Antibody Recognition of a Bacterial Lipoyl-Binding Domain

A surface that mixes hydrocarbon, charge and exposed backbone poses a chemical problem: a binder must cover the nonpolar patches while replacing the hydrogen bonds that polar groups make with water. Here that surface belongs to a bacterial lipoyl-binding domain-containing protein, and the binder is an antibody Fv. All structures are modeled, so every effect on binding is a prediction rather than a measurement.

Target sequence: MIELVISQEEWPAEQQVDGMVAEWKAAVGDTVKLGETILEIVVVKTNMEVPAPVSGILQEICVAKGELFKPETVLARIG

Starting Fv: VH: EVQLQESGAELMKPGASVKISCKATGYSINSGAMEWIKQRPGHSLEWIGEIIPLIGSTYYNEKVKGKVTFTADASSNTAYMQLSSLTSEDSAVYYCARTGTRDDYWGQGTTLTVSS VL: DIELTQSPATLSVTPGDSVSLSCRASQSVSLALHWYQQKSHESPRLLIKYATTLFSGIPSRFSGSGSGTDFTLSINSVETEDFGVYFCQQVYSKLKTFGGGTKLDIK

Modelled complex:
Amino acid sequence: MIELVISQEEWPAEQQVDGMVAEWKAAVGDTVKLGETILEIVVVKTNMEVPAPVSGILQEICVAKGELFKPETVLARIG
Amino acid sequence: EVQLQESGAELMKPGASVKISCKATGYSINSGAMEWIKQRPGHSLEWIGEIIPLIGSTYYNEKVKGKVTFTADASSNTAYMQLSSLTSEDSAVYYCARTGTRDDYWGQGTTLTVSS
Amino acid sequence: DIELTQSPATLSVTPGDSVSLSCRASQSVSLALHWYQQKSHESPRLLIKYATTLFSGIPSRFSGSGSGTDFTLSINSVETEDFGVYFCQQVYSKLKTFGGGTKLDIK
Repeated sequence: MIELVISQEEWPAEQQVDGMVAEWKAAVGDTVKLGETILEIVVVKTNMEVPAPVSGILQEICVAKGELFKPETVLARIG
Repeated sequence: EVQLQESGAELMKPGASVKISCKATGYSINSGAMEWIKQRPGHSLEWIGEIIPLIGSTYYNEKVKGKVTFTADASSNTAYMQLSSLTSEDSAVYYCARTGTRDDYWGQGTTLTVSS
Repeated sequence: DIELTQSPATLSVTPGDSVSLSCRASQSVSLALHWYQQKSHESPRLLIKYATTLFSGIPSRFSGSGSGTDFTLSINSVETEDFGVYFCQQVYSKLKTFGGGTKLDIK
């Protein structure tokens, strides 16, 4: 089971600002491929496509569309 | 404690417009999406669409496009749904809802009656 | 639009009976299917999310199963507070849709 996170180093802003999930591109139960965009987020008006870190089944969405999250928050579980 | 409080029942004439409010307490509306659901008497639930207040993004069920407009006001922590050109088909209970991975919060419902 | 067909339309039971409610989707929705309960004069409440996951605070007599197009909500030993209408909802597509509901009545 692999956890999808956006690290502090990947964060497009140096200040402590929240990201928001703009859209999930895959549904719970779907098979995703390594590198496939599965999520789009917004941080300080910057859109960012987030790739799947592994191939597997999207087992859990931990942060829903429209919700805020901080760096290092678990966004999904793939396995 | 999270609560969604909707505006009170409305009795309207055909052709009028109405704006239903949904005031959130216990969380900021900018922290997630707000959904709107219609339920006519004796019918199932009908998903109308959603707004993401932080960015103003909206998505509408095609069946209500042109009839429904979502807005939100962060300073009052309130979401709004406006219905225009009312007909008897718009008579229903309207819910606002905040749903998500860990959330299941619904307004109490606003009864809209459209009659001549 | 993804259409959800619930059956039966009405189910009459005695408290203590165990029941199963069906929801069938017109195309695969993977696991993206929720179950709601609505009692008379109340807002809906979430019972099961993503086909099988019991929502926090929901009694363990409720369970969900299925994937793809065929889904089941099961209630073991129905209690008097369980009477009401049950809706499935798919959240697979951007346009979310509900089934027509199953009314659970006291016999």

Numbering is sequential along each chain. Antibody residues carry the prefix VH or VL, and unprefixed residues belong to the target. Each mutant is built on and compared with the current lead, initially the starting Fv.

(1) The first mutant is VH p.Gly32Arg + p.Ala33Gln + p.Arg98Gln. The two small CDR-H1 residues graze the Lys65–Glu67 stretch, while VH Arg98 in CDR-H3 forms a salt bridge with Glu67. The mutant ranks far lower. No reliable pose emerges; crowding in CDR-H1 and loss of the charge pair are both plausible causes.

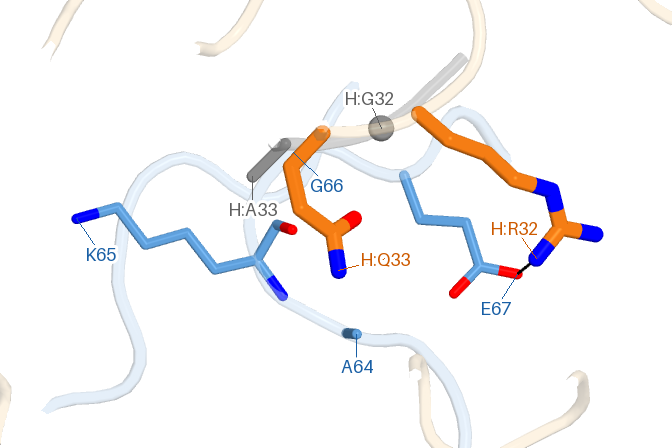
VH p.Gly32Arg + p.Ala33Gln near Lys65, Gly66 and Glu67, with old side chains gray, new ones orange and target residues blue. In every panel, a dashed line is a polar contact in that particular model; only those that persist from model to model count as bonds in the text.

(2) VL p.Ser30Leu + p.Leu31Val alters CDR-L1. VL Ser30 lies against Gly29 and hydrogen-bonds to Asp30; VL Leu31 covers Val28 and Gly29 and pairs backbones with Val28. This mutant is much less likely to bind, by the model. Its placement is uncertain, but leucine cannot replace the serine hydroxyl, and valine's early branching may fit poorly.

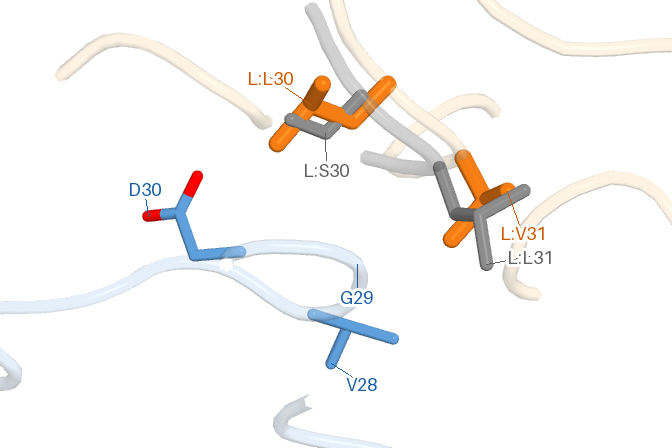
VL p.Ser30Leu + p.Leu31Val beside Val28, Gly29 and Asp30.

(3) In VH p.Ser28Asp + p.Arg102Tyr, the original CDR-H1 serine has no steady contact and the CDR-H3 arginine only brushes Cys62. The pair is predicted to destabilize the complex greatly. No dependable pose results, and such sparse contacts do not explain the loss.

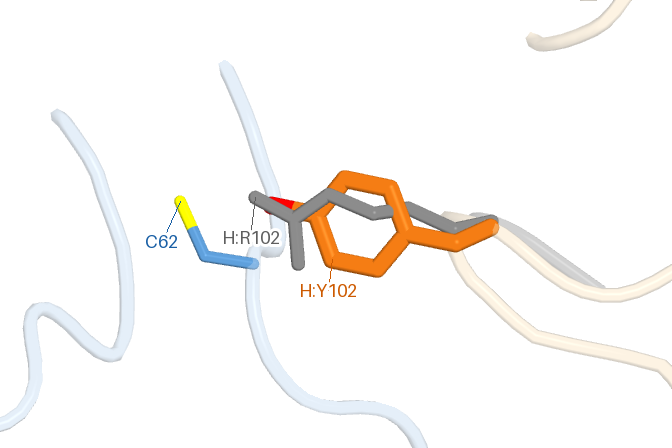
VH p.Arg102Tyr near Cys62, with the mutant superimposed on the earlier pose.

(4) VH p.Tyr59Ser + p.Thr99Ile replaces residues in CDR-H2 and CDR-H3, neither in steady contact with the target. The mutant is predicted to bind better and becomes the current lead. VH Ser59 just reaches Lys65, and VH Ile99 makes no lasting contact. The benefit may be indirect, since in this lead VH Thr101 hydrogen-bonds to Cys62, Ala64 and Glu67, while VH Arg98 retains only a faint touch on Glu67.

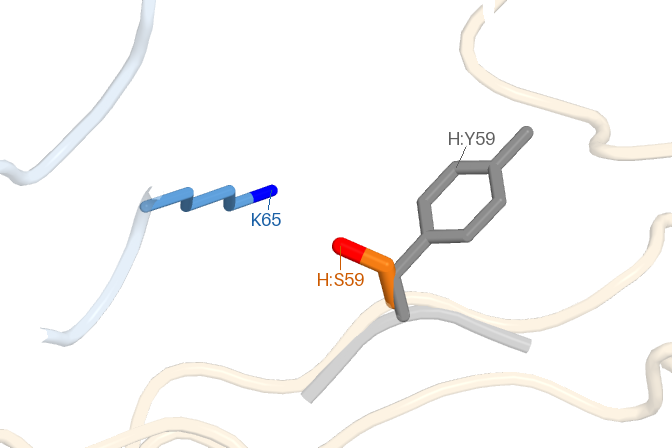
VH p.Tyr59Ser near Lys65.

(5) VH p.Arg98Lys + VL p.Tyr50Phe makes two conservative edits, at the arginine grazing Glu67 and the CDR-L2 tyrosine resting on Val28. The ranking is about the same, so the current lead stays. Both replacements reproduce the old contacts, suggesting that the tyrosine hydroxyl contributes little.

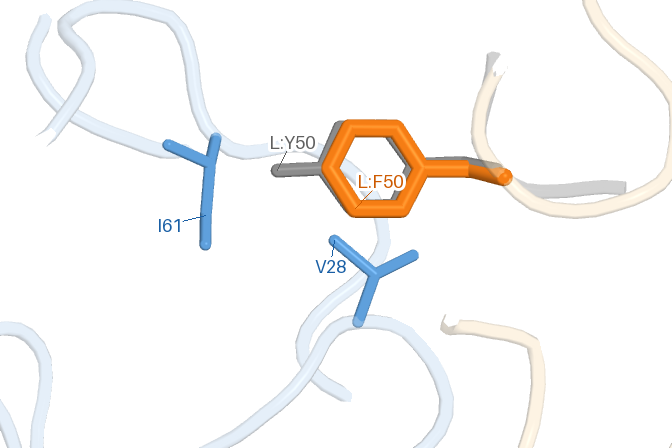
VL p.Tyr50Phe with Val28 and Ile61.

(6) VL p.Leu31Val + p.Tyr50Arg + p.Tyr92Phe edits the leucine over Val28 and Gly29, the tyrosine on Val28 and the CDR-L3 tyrosine on Ala27. The model predicts much weaker binding. It settles on no convincing pose. Shortening the leucine and exchanging a ring for a charge may spoil the cover of this nonpolar loop.

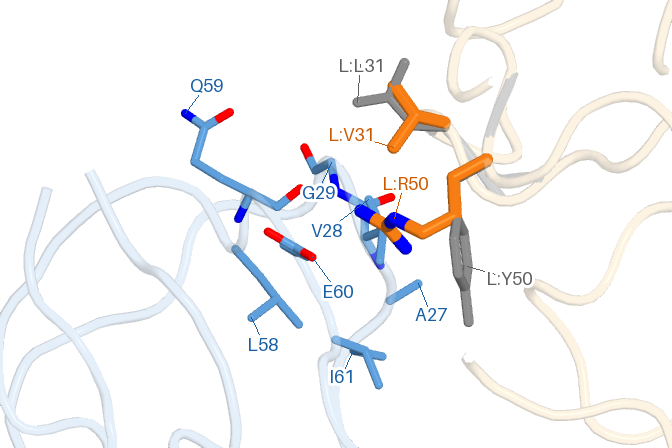
VL p.Tyr50Arg + p.Leu31Val superimposed on the earlier pose, near Ala27–Gly29 and Leu58–Ile61.

(7) Next comes VH p.Thr101Lys + VL p.Tyr92Thr. The threonine packs against Cys62 and hydrogen-bonds to Glu67 and the backbone of Cys62 and Ala64; the tyrosine covers Ala27. The mutant ranks far below the current lead. No pose is trustworthy. A long lysine probably cannot reproduce threonine's short-range bonds, although the lost ring may also matter.

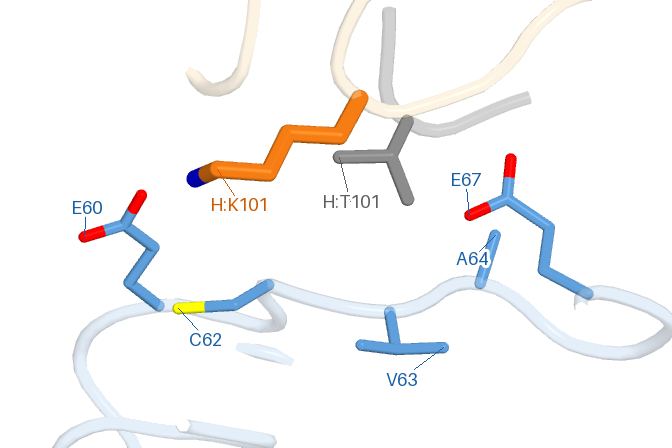
VH p.Thr101Lys among Glu60, Cys62, Val63, Ala64 and Glu67.

(8) VH p.Thr101Lys + VL p.Ser30Glu pairs the same threonine edit with one at the serine bonded to Asp30. Binding is predicted to be far worse. The pose is again unresolved. Besides any disruption in CDR-H3, the new glutamate could repel Asp30.

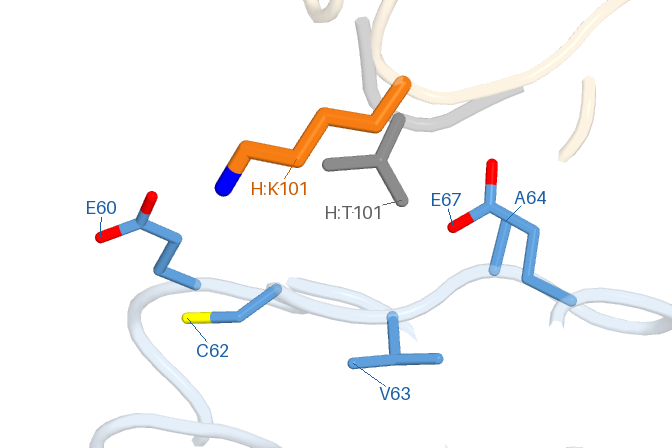
VH p.Thr101Lys beside Glu60, the Cys62–Ala64 segment and Glu67.

(9) VH p.Gly32Ser + p.Arg98Trp + p.Thr101Ile changes a glycine now backbone-bonded to Gly66, the arginine near Glu67 and the hydrogen-bonding threonine. Together they are predicted to destabilize the complex severely. No credible pose is found. Isoleucine keeps threonine's branching but lacks its hydroxyl, a possible cause alongside the bulk added at the other positions.

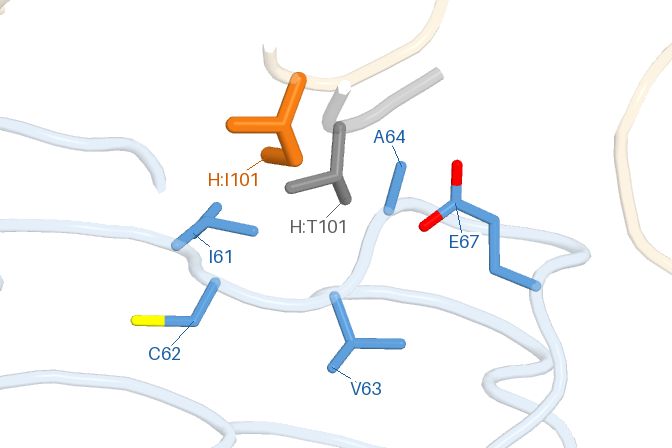
VH p.Thr101Ile superimposed on the earlier pose, near Ile61–Ala64 and Glu67.

(10) In VH p.Ile55Leu + VL p.Ala32Ser, the CDR-H2 isoleucine starts against Met20, and the CDR-L1 alanine skims Ala27 and Val28. Predicted to bind more tightly, this mutant becomes the current lead. VH Leu55 contacts Ala22 and Val42 as well as Met20, while VL Ser32 remains marginal. Branching farther from the backbone may let leucine fill this hydrophobic patch, though the edits are not tested separately.

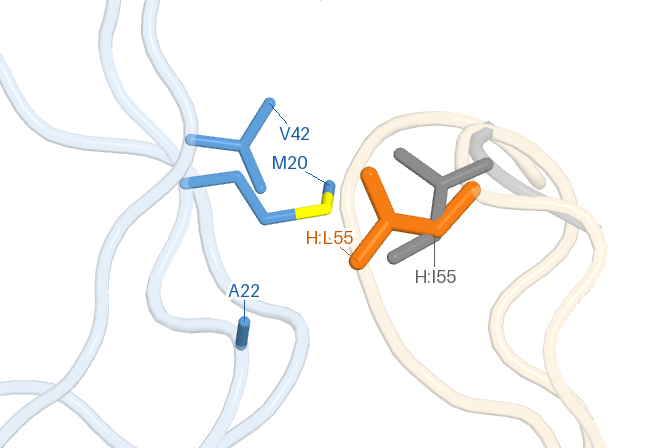
VH p.Ile55Leu with Met20, Ala22 and Val42.

(11) VH p.Ala33Leu + p.Leu54Arg + p.Ser57Thr replaces the alanine grazing Lys65 and Gly66, a CDR-H2 leucine on Met20 and a serine without steady contact. The combination is predicted to stabilize the complex and is carried forward. VH Leu33 packs against Lys65, VH Arg54 spans Met20 and Leu68, and VH Thr57 stays clear. Both lysine and arginine have hydrocarbon stems suited to packing, and the added contact apparently outweighs the loss of the backbone bond between VH Gly32 and Gly66.

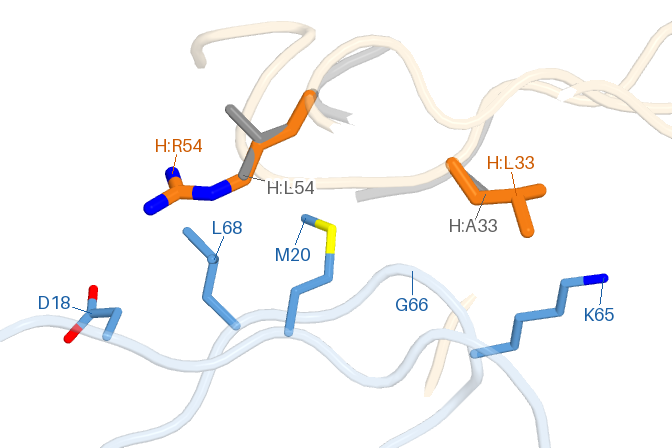
VH p.Leu54Arg + p.Ala33Leu with Asp18, Met20, Lys65, Gly66 and Leu68.

(12) VH p.Arg54Ala + VL p.Tyr50His + VL p.Tyr92Arg edits the arginine on Met20 and Leu68, the tyrosine on Val28, and the tyrosine that now packs against Ala27 and Asp30 and hydrogen-bonds to the latter. The mutant ranks lower. VL Arg92 gains a salt bridge to Asp30, VL His50 keeps Val28, and the VH Gly32 bond returns. These seem insufficient to offset lost packing on Leu68 and Ala27 and a lost bond from VL Ser30 to the Val28 backbone.

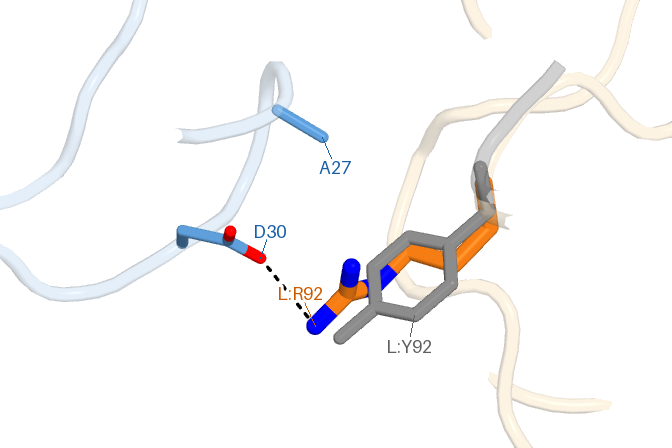
VL p.Tyr92Arg with Ala27 and Asp30.

(13) VH p.Leu55Met + VH p.Gly100Ser + VL p.Ala32Ser's replacement in turn, p.Ser32Ile, changes the leucine on Met20, Ala22 and Val42, a CDR-H3 glycine skimming Ala64 and Glu67, and the serine near Ala27 and Val28. By the model, binding becomes much less likely. No firm pose remains. The two small residues may have little room to grow, or flexible methionine may fit less well than leucine.

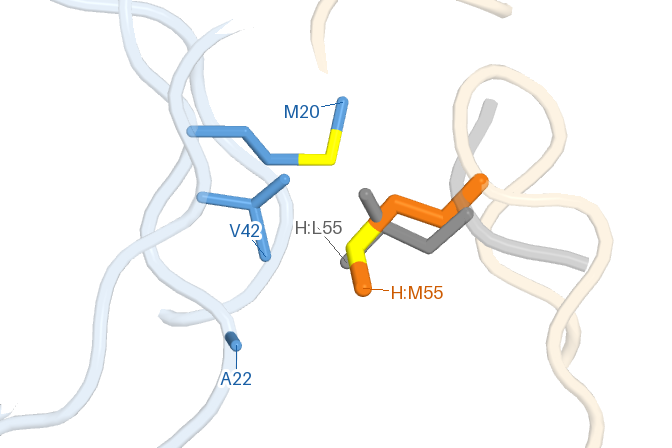
VH p.Leu55Met near Met20, Ala22 and Val42.

(14) VH p.Ser31Asp + p.Glu50Tyr + p.Thr101Lys replaces a CDR-H1 serine lightly touching Met20 and Gly66–Leu68, the CDR-H2 glutamate salt-bridged to Lys65, and the threonine bonded to Cys62, Ala64 and Glu67. The mutant is predicted to bind far worse. Its pose changes: VH Tyr50 hydrogen-bonds to Glu40 and Asn47, VH Lys101 rests on Ala64, and VH Asp31 grazes Gly66. Removing two polar anchors together probably permits the shift.

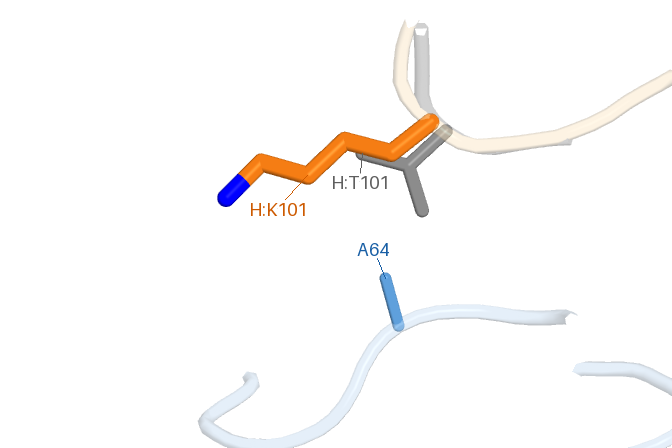
VH p.Thr101Lys near Ala64, with the old binder superimposed on the new pose.

(15) VL p.Ser93Thr + p.Leu95Asn changes two CDR-L3 residues without steady target contacts. Predicted binding is essentially unchanged, and the edits are not retained. Neither new side chain engages the target, which probably explains the tolerance.

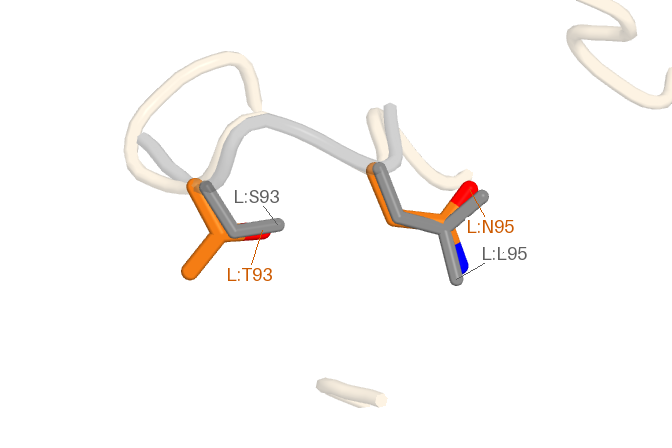
VL p.Ser93Thr + p.Leu95Asn, with no target residue close enough to show.

(16) VH p.Arg54His + VL p.Leu31Ala shortens the arginine on Met20 and Leu68 and the leucine on Val28 and Gly29. The mutant is predicted to bind more weakly. VH His54 reaches only Met20, and VL Ala31 keeps its packing and backbone bond with Val28 but loses Gly29. VL Ser30 takes up Gly29 and the VH Gly32 bond returns, yet the bonds from VL Ser30 to Val28 and from VL Tyr92 to Asp30 disappear. Reduced reach is a plausible cause at either position.

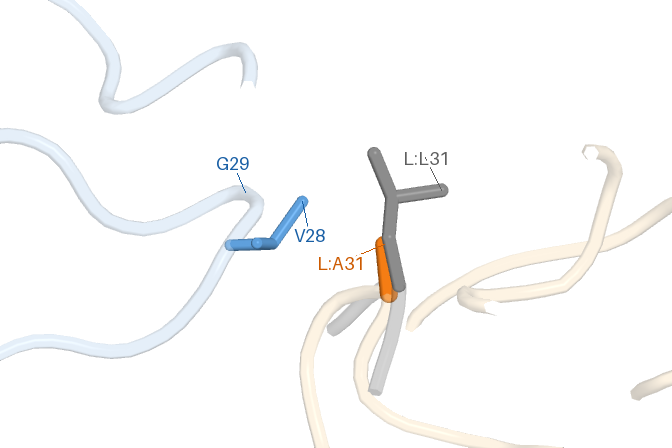
VL p.Leu31Ala with Val28 and Gly29.

The best design is mutant 11, which ranks far higher than the start and has a confidently predicted interface. It carries VH p.Ala33Leu + p.Leu54Arg + p.Ile55Leu + p.Ser57Thr + p.Tyr59Ser + p.Thr99Ile, together with VL p.Ala32Ser.

Final Fv: VH: EVQLQESGAELMKPGASVKISCKATGYSINSGLMEWIKQRPGHSLEWIGEIIPRLGTTSYNEKVKGKVTFTADASSNTAYMQLSSLTSEDSAVYYCARIGTRDDYWGQGTTLTVSS VL: DIELTQSPATLSVTPGDSVSLSCRASQSVSLSLHWYQQKSHESPRLLIKYATTLFSGIPSRFSGSGSGTDFTLSINSVETEDFGVYFCQQVYSKLKTFGGGTKLDIK

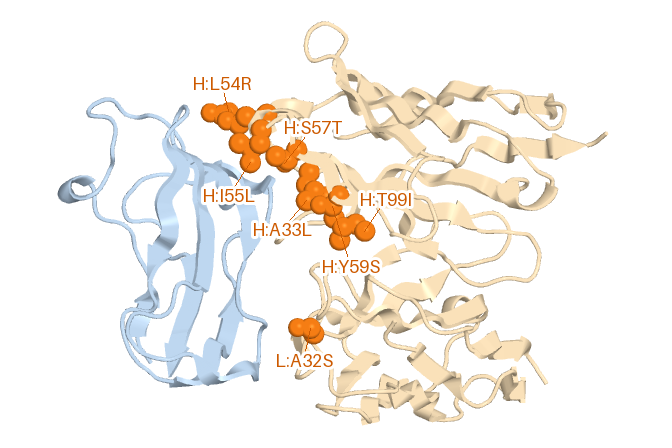
The final complex, with the target pale blue, the binder pale orange and side chains that differ from the start as orange spheres.

Because the edits come in groups, individual preferences remain inferences. The predictions favor broad packing around Met20, with VH Ile52 alongside, VH Leu55 extending to Ala22 and Val42, and a long side chain such as VH Arg54 reaching Leu68. Lys65 suits a charge partner at VH Glu50 and hydrocarbon cover from VH Leu33. Cys62, Ala64 and Glu67 suit the compact hydroxyl-bearing VH Thr101. On the Ala27–Asp30 loop, the models favor VL Leu31, an aromatic ring at VL position 50, and hydrogen bonds from VL Ser30 and VL Tyr92.

The predictions argue against replacing those hydroxyl-bearing residues or VH Glu50, shortening VL Leu31 or VH Arg54, and enlarging VH Gly32, VH Gly100 or VL Ser32. They also caution against trading established packing and hydrogen bonds for a new salt bridge.